Redesigning a nanobody against a DUF3786 protein

The target is a bacterial DUF3786 domain-containing protein, possibly a single domain of it: MAVTAPVFDRIMNDYLSQVARLEDVARISAALGVRYDEKGYRVGFFNRQFTIGDERIVDQTGKAPNHSTSVILCQYLLLCPDPPVVDRSLVTYKDFKDAAPYVGGFKNTVGRPIAGHFEGNMDKLEQQCLALGGRPWETDVSCQLAFQFRALPRVPVFLLFNDADEDFPAQCTLLFQRDAASYLDMECLAMVGATLAARLQGK

The starting binder is a nanobody of 116 residues: QVQLVESGGGLVQPRGSLRLSCAASGFTFKRGLMSWYRQAPGKEREMVSTILYDGTITNYSDSVKGRFTISRDNAKNTVYLHMNSLKPEDTAVYYCNAWSFLGNPWGQGTQVTVSS

The predicted pose of the binder on its target:
Amino acid sequence: MAVTAPVFDRIMNDYLSQVARLEDVARISAALGVRYDEKGYRVGFFNRQFTIGDERIVDQTGKAPNHSTSVILCQYLLLCPDPPVVDRSLVTYKDFKDAAPYVGGFKNTVGRPIAGHFEGNMDKLEQQCLALGGRPWETDVSCQLAFQFRALPRVPVFLLFNDADEDFPAQCTLLFQRDAASYLDMECLAMVGATLAARLQGK
Amino acid sequence: QVQLVESGGGLVQPRGSLRLSCAASGFTFKRGLMSWYRQAPGKEREMVSTILYDGTITNYSDSVKGRFTISRDNAKNTVYLHMNSLKPEDTAVYYCNAWSFLGNPWGQGTQVTVSS
Repeated sequence: MAVTAPVFDRIMNDYLSQVARLEDVARISAALGVRYDEKGYRVGFFNRQFTIGDERIVDQTGKAPNHSTSVILCQYLLLCPDPPVVDRSLVTYKDFKDAAPYVGGFKNTVGRPIAGHFEGNMDKLEQQCLALGGRPWETDVSCQLAFQFRALPRVPVFLLFNDADEDFPAQCTLLFQRDAASYLDMECLAMVGATLAARLQGK
Repeated sequence: QVQLVESGGGLVQPRGSLRLSCAASGFTFKRGLMSWYRQAPGKEREMVSTILYDGTITNYSDSVKGRFTISRDNAKNTVYLHMNSLKPEDTAVYYCNAWSFLGNPWGQGTQVTVSS
């Protein structure tokens, strides 16, 4: 806990230095669906807006985001594929090539917490999805609740939820577009899922 | 599932040396840190040393500074604790701990005993 704070300052300084050295701002902005001005990159993340400057990241109130969000935002800018990748086919987290080391952490921080917290409370889950900027998702998949989120401009996330019944507990599954792996590495993509779970729970 | 397995503990004479290993599976060091803690009988678990994912930052408790060295081998997904100039008060169970954005697991520990 306390020993990790200086470590994160170092990680953040390293990432911000790399972001500051990015040269083709117009290409990056267009490819990633973000804006750039004298204060830095302006990136939407779920229902919030962040400014990534040379020395720090702030939200619209001037407050720094948590470390997970900070890393996700920097990775999104730094990975930026050239040319942009489009593959909208939907997959689960474990279907990505390099996901294996993170699958356990993904289950424990994403689907299980959502299912556990909202079991018997699907109306509250719907309210929280709407509050986070989610939209009902029209899908052929048989489920009781389906929502889509624009986590990052090029990285949508899709949530499927079935409440508990006599035989089974509540279940929550996230889907991603296959091209998500071109915009975030597997750890950061799992962290996006964990952020969604935390925000849905009011954290 | 993430697992941390410590090895390399044992009985050693004062002023002797040991190398502990912590092999991680189902976890990577890309954006995390690894720490060694120890717990002597009747005492609380205390931090011994910490290493950042890229090896550029290391920390040591005052009681081990200058005697212990932490290092990592990313190819083997393993962190080492090189313990030199061992003292009886270094006797403890040594635990490996990992922190990442997706979890904070502990190993089961390896016993180090320093006696004459």

Residues are numbered sequentially along each chain, without an antibody numbering scheme. The site on the target is mostly helical. It offers nonpolar side chains (V3, V7, F8, I11, V71, A190, M191), two tyrosines (Y15, Y102) and two acidic residues (D185, E187). Initially the binder's CDR1 loop lies along the acidic pair, CDR2 meets the helix near the target's N terminus, and CDR3 reaches toward F8 and M191.

All structures here are predictions, and every outcome is computed from them rather than measured. Each step is compared with the parent, the best design up to that point.

The first step replaces F with Y at position 29 and N with Q at position 59, and the modelled interface improves. Position 29, in CDR1, has no stable contact before or after. In CDR2, the longer Q59 just reaches the target's V3, where asparagine had no steady partner. So small a contact does little to explain the gain, and neither replacement can be credited alone. Both pass into the new parent.

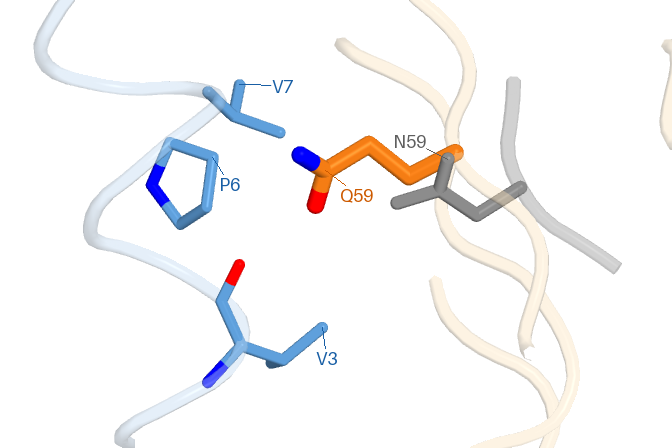
N to Q at position 59 beside target V3, P6 and V7, with the old side chain gray, the new one orange and target residues blue. The close-ups each come from a single predicted structure, whose polar contacts are dashed; the discussion ignores those that don't recur across predictions.

The next step changes T to F at position 50 and F to V at position 101. The variant scores far below the parent and cannot be placed reliably on the target. T50, in CDR2, only grazes the target's V3, whereas F101, in CDR3, rests against target H67, S68, V71 and M191. Valine may be too short to span these residues, or the new ring at 50 may crowd the interface.

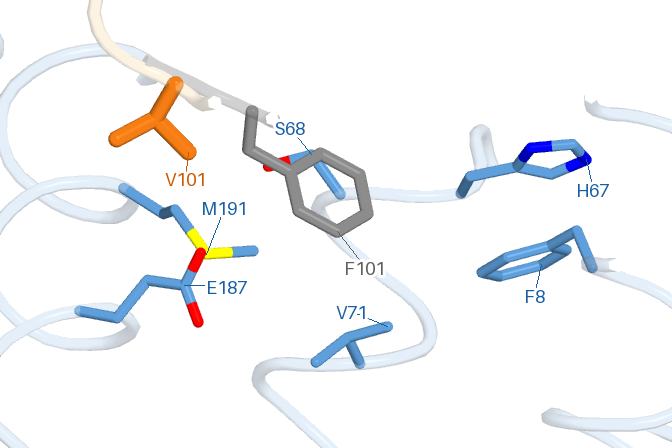
F to V at position 101, overlaid on the parent's pose, near target F8, H67, V71 and M191.

Changing R to N at position 31 is predicted to be strongly deleterious, leaving no dependable binding geometry. In the parent, this CDR1 arginine forms a hydrogen bond with the target's Y15, lies against V71 and E187, and makes salt bridges with D185 and E187. Asparagine is shorter and uncharged, and in this parent it apparently cannot make up for those interactions.

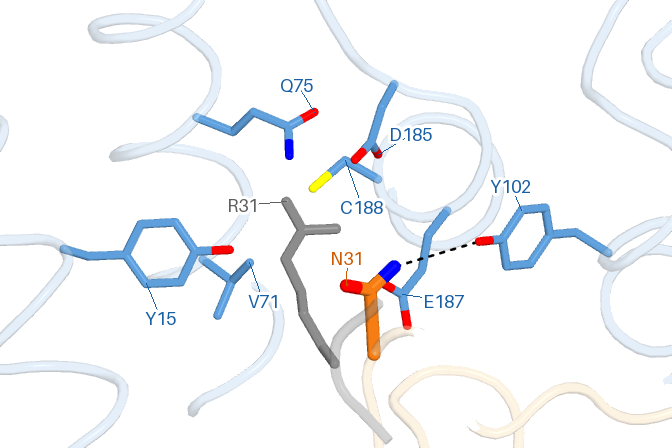
R to N at position 31, with target Y15, V71, D185 and E187.

With Y to E at position 29 and F to L at position 101, the modelled interface deteriorates sharply and the binder's placement becomes uncertain. Y29 has no stable contact to lose here, though glutamate may be unwelcome in a loop facing acidic residues. Leucine keeps position 101 nonpolar but lacks the flat ring that meets the target's H67, S68, V71 and M191.

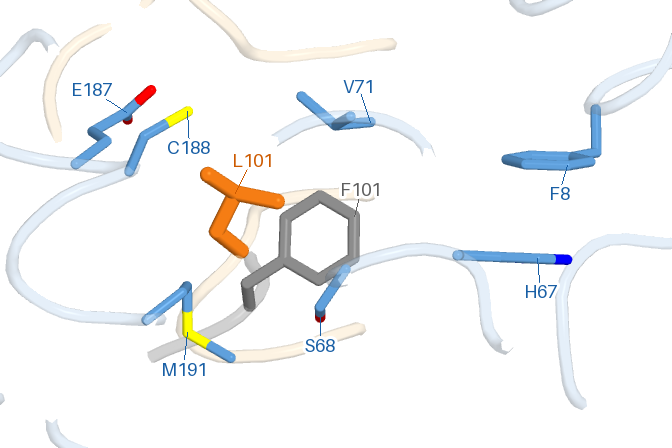
F to L at position 101 among target F8, H67, V71 and M191.

Replacing R with E at position 31 and I with M at position 57 gives a variant that scores far below the parent, with no trustworthy pose. I57, in CDR2, only brushes the target's R10. The charge reversal is the likelier cause, since it puts a carboxylate where arginine paired with target D185 and E187, but the two effects are not separated.

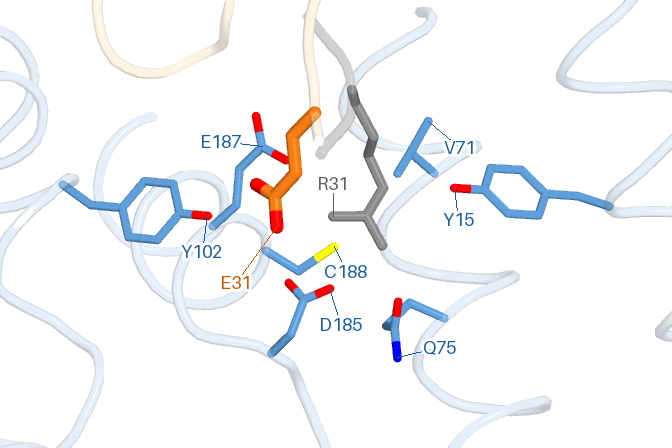
R to E at position 31, overlaid on the parent's pose, near target Y15, D185 and E187.

The combination of L to N at position 33 and N to Y at position 104 is predicted to be highly deleterious, and no clear complex emerges. L33, in CDR1, covers the target's T4 and V7, a surface that an amide would probably suit less well. N104, in CDR3, has only a glancing contact with the target's M1, and the effect of enlarging it is unknown.

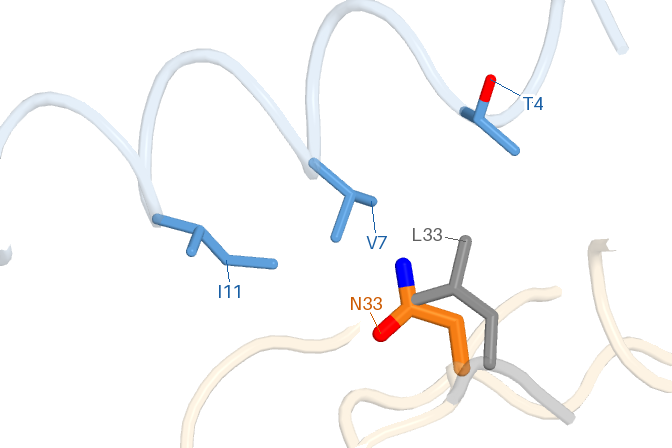
L to N at position 33, overlaid on the parent's pose, near target T4, V7 and I11.

When L changes to N at position 52, the modelled interface improves. This CDR2 leucine lay against the target's I11, and asparagine has no lasting contact. The gains are elsewhere: the binder's F27 now meets target P101 and Y102, and its L33 reaches target F8, although its K30 loses a salt bridge with D185. The smaller residue may let the binder settle differently, trading one local contact for better ones nearby. This variant becomes the parent.

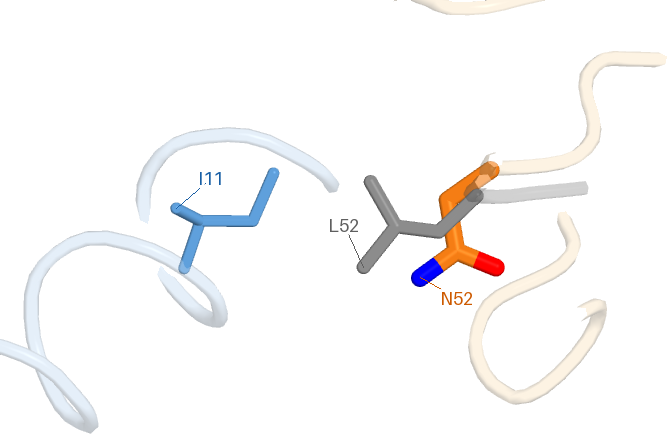
L to N at position 52 next to target I11.

A step with F to L at position 101 and L to G at position 102 scores far below the new parent, and its pose is unresolved. Together these CDR3 residues cover a broad patch, with F101 against target H67, S68, V71 and M191, and L102 against Y102, G105, A190 and M191. Shrinking one side chain and deleting the other probably leaves that patch poorly filled, and glycine may also loosen the loop.

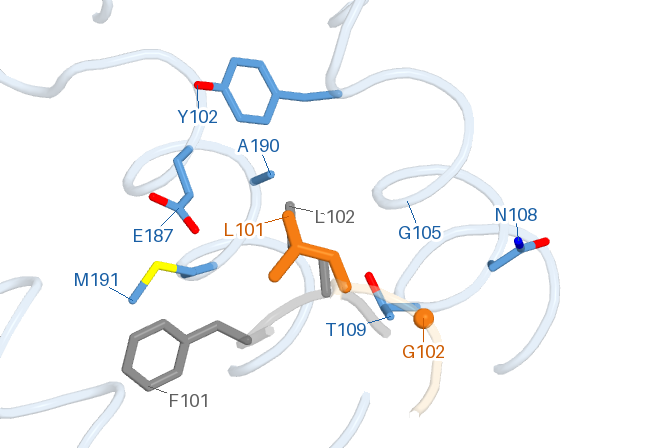
F to L at position 101 and L to G at position 102, overlaid on the parent's pose, near target Y102, G105, A190 and M191.

Changing Y to N at position 29 and T to V at position 50 makes the modelled interface deteriorate severely, with no reliable placement. In this parent Y29 leans on the target's Y102, a contact that a small amide would struggle to keep. T50 lightly touches target T4 and V7. Valine matches its shape but lacks its hydroxyl, and either replacement could be responsible.

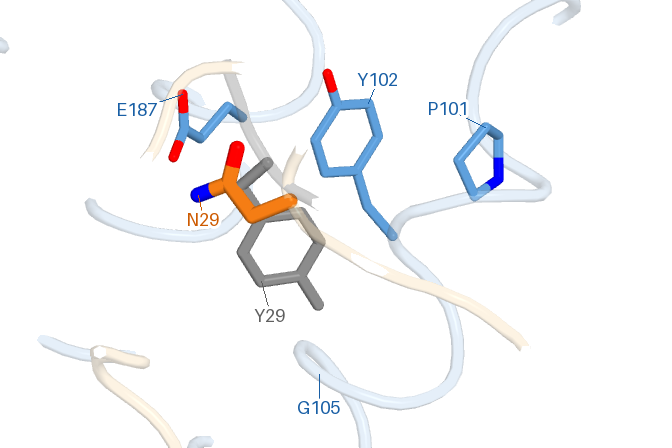
Y to N at position 29, overlaid on the parent's pose, near target P101, Y102 and E187.

F to Y at position 27, together with R to P at position 31, is predicted to be strongly deleterious and yields no convincing pose. Tyrosine adds a hydroxyl to the CDR1 ring that meets target P101 and Y102. Proline is the more drastic change, since it cannot reproduce arginine's bonds to target Y15, D185 and E187, and it constrains the backbone.

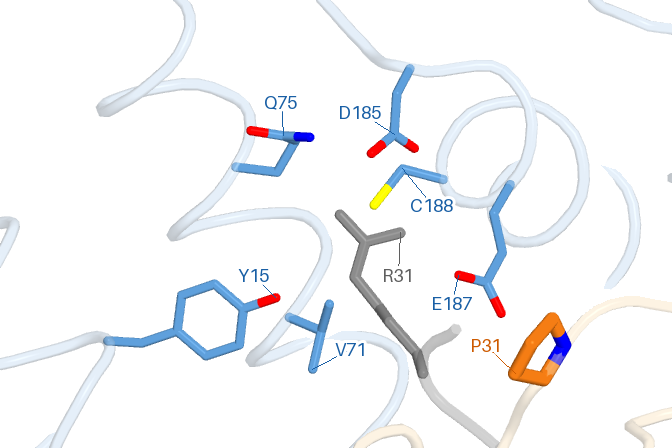
R to P at position 31, overlaid on the parent's pose, near target Y15, D185 and E187.

The single replacement of F with G at position 27 scores far below the parent and leaves the binder without a well-defined position. It removes the ring lying against target P101 and Y102. The loss could reflect that missing contact, a more flexible CDR1, or both.

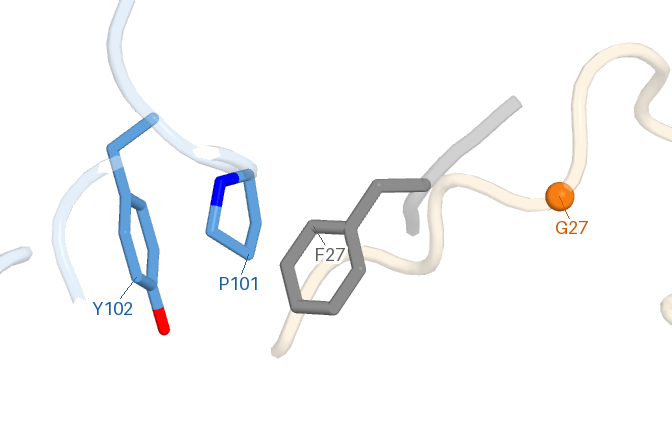
F to G at position 27, overlaid on the parent's pose, beside target P101 and Y102.

With R to I at position 31 and T to F at position 50, the modelled interface deteriorates greatly, and the pose is again uncertain. Isoleucine offers no polar group to target Y15, D185 or E187. Phenylalanine adds bulk where threonine skims target T4 and V7, but it has never been tried alone, so its share is unclear.

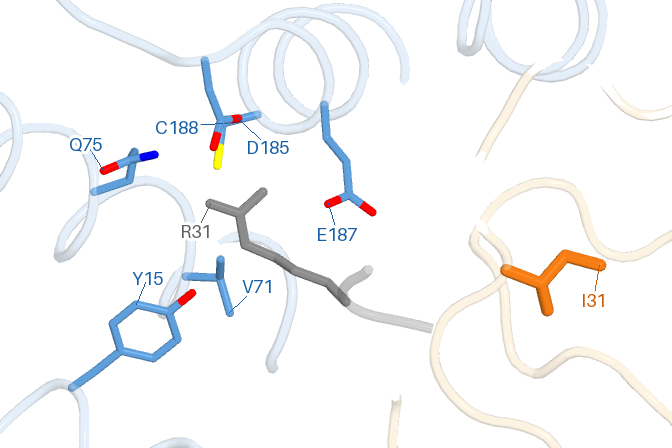
R to I at position 31, overlaid on the parent's pose, near target Y15, V71, D185 and E187.

Replacing F with L at position 27 and L with V at position 102 is predicted to be highly deleterious. A pose is obtained, but it shifts. L27 only grazes the target's P101 and no longer meets Y102, while V102 keeps target Y102, A190 and M191 but loses G105. Farther away, the binder's L33 leaves target F8, its framework M47 leaves V3, and its Q59 loses a hydrogen bond to the V3 backbone. Two modest reductions in size thus appear to disturb distant contacts.

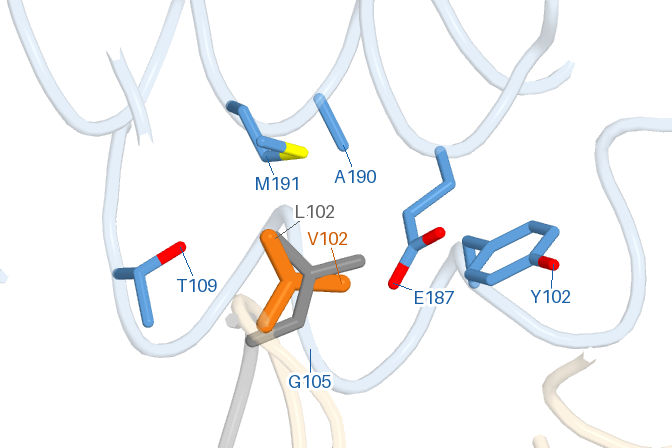
L to V at position 102, with target Y102, G105, A190 and M191.

On its own, F to L at position 27 also scores far below the parent, this time without a dependable pose. It is therefore enough to cause a large predicted loss, even with L102 intact. Nonpolar character alone seems insufficient, and this parent probably needs the ring to meet target P101 and Y102 or to shape CDR1.

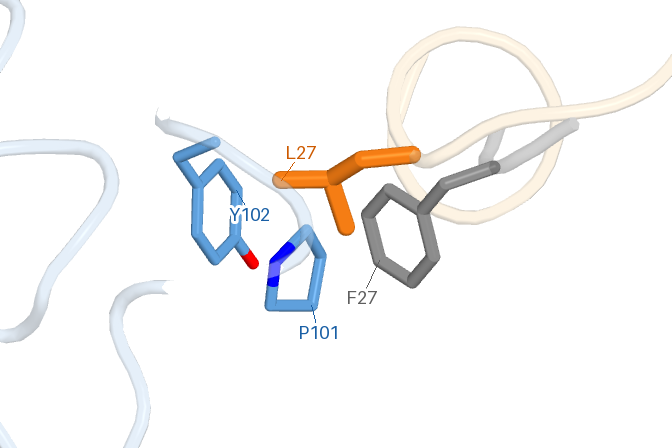
F to L at position 27, overlaid on the parent's pose, beside target P101 and Y102.

Changing I to V at position 57 makes the modelled interface deteriorate sharply, with no reliable complex. I57 now rests against target V7 and R10. Valine is only one carbon smaller, so the fit may be tight, but the contacts do not fully explain so large an effect.

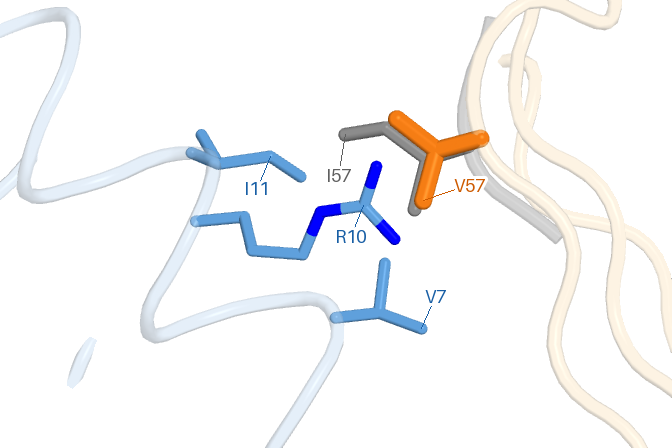
I to V at position 57, overlaid on the parent's pose, near target V7, R10 and I11.

Y to R at position 29 is predicted to be strongly deleterious, and the binder again has no settled placement. A positive charge might seem suited to the target's nearby E187, but it comes at the cost of the ring against target Y102. Like the other nonaromatic variants, this suggests a preference for a ring at 29.

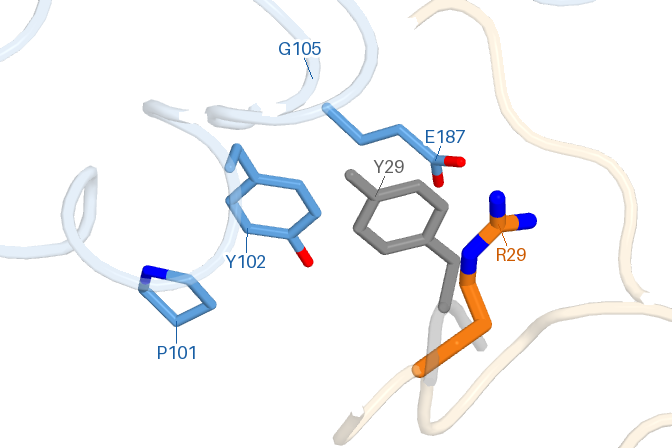
Y to R at position 29, overlaid on the parent's pose, near target P101, Y102 and E187.

With R to N at position 31 and G to E at position 103, the modelled interface improves greatly. N31 gives up arginine's salt bridges and its contact with target V71. It instead lies against target Y15 and E187, forms hydrogen bonds with both, and adds a backbone hydrogen bond to E187. The rest of CDR1 adjusts: the binder's T28 and K30 gain backbone hydrogen bonds with target Y102 and E187 respectively, Y29 meets E187, and F27 leaves P101 and Y102. The shorter side chain may let the loop's backbone approach the target.

Position 103, in CDR3, has no stable contact as either glycine or glutamate. Yet R to N alone scored far below an earlier parent, so its effect probably depends on E103, on the N52 acquired since, or on both. The two replacements are kept together.

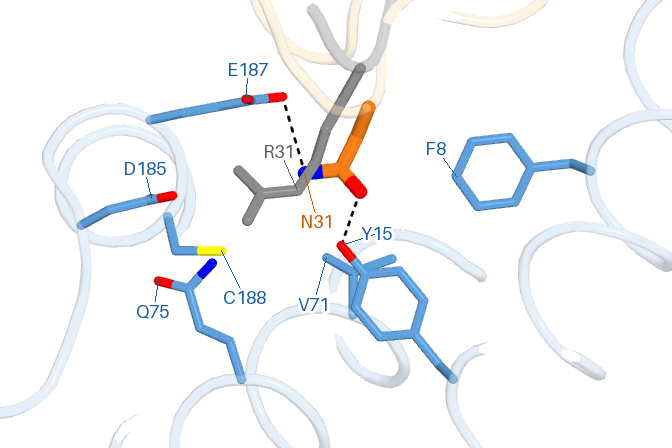
R to N at position 31, with target Y15, V71, D185 and E187.

This variant is the best overall. It carries the replacements Y29, N31, N52, Q59 and E103, has a confidently predicted interface, and scores far above the starting design.

Its sequence is: QVQLVESGGGLVQPRGSLRLSCAASGFTYKNGLMSWYRQAPGKEREMVSTINYDGTITQYSDSVKGRFTISRDNAKNTVYLHMNSLKPEDTAVYYCNAWSFLENPWGQGTQVTVSS

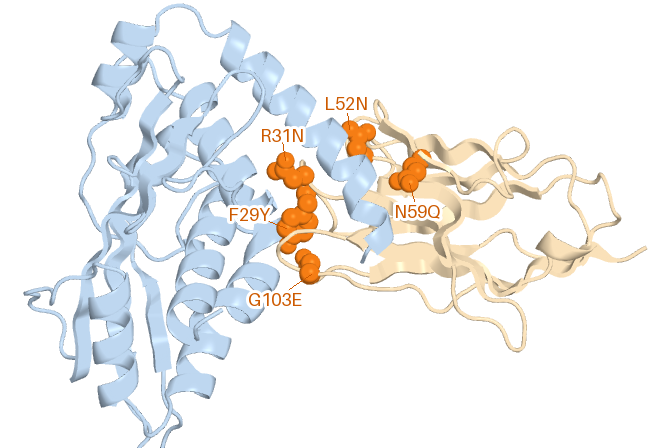
The final complex, with the target pale blue, the binder pale orange and side chains that differ from the start as orange spheres.

The predictions favor a binder that combines nonpolar coverage with well-placed hydrogen bonds. In CDR3, they favor an aromatic F101 against target F8, H67, S68, V71 and M191, beside a full-sized L102 against G105, A190 and M191. The binder's W99, never varied, also covers F8. Along the target's N-terminal helix, they favor nonpolar L33 and I57, with small residues at 50 and 52.

In CDR1, they favor a ring at 29 against target Y102, and a residue at 31 that can form hydrogen bonds with target Y15 and engage E187. Arginine serves in the earlier parents, while asparagine scores best in the company of N52 and E103. F27 is worth keeping, although its direct contacts vanish in the final model. The changes to avoid are shrinking 27 or 57, removing the ring at 29 and, on the less certain evidence of paired replacements, trimming 101 or 102, making 33 polar, enlarging 50, or placing an acidic or nonpolar residue at 31.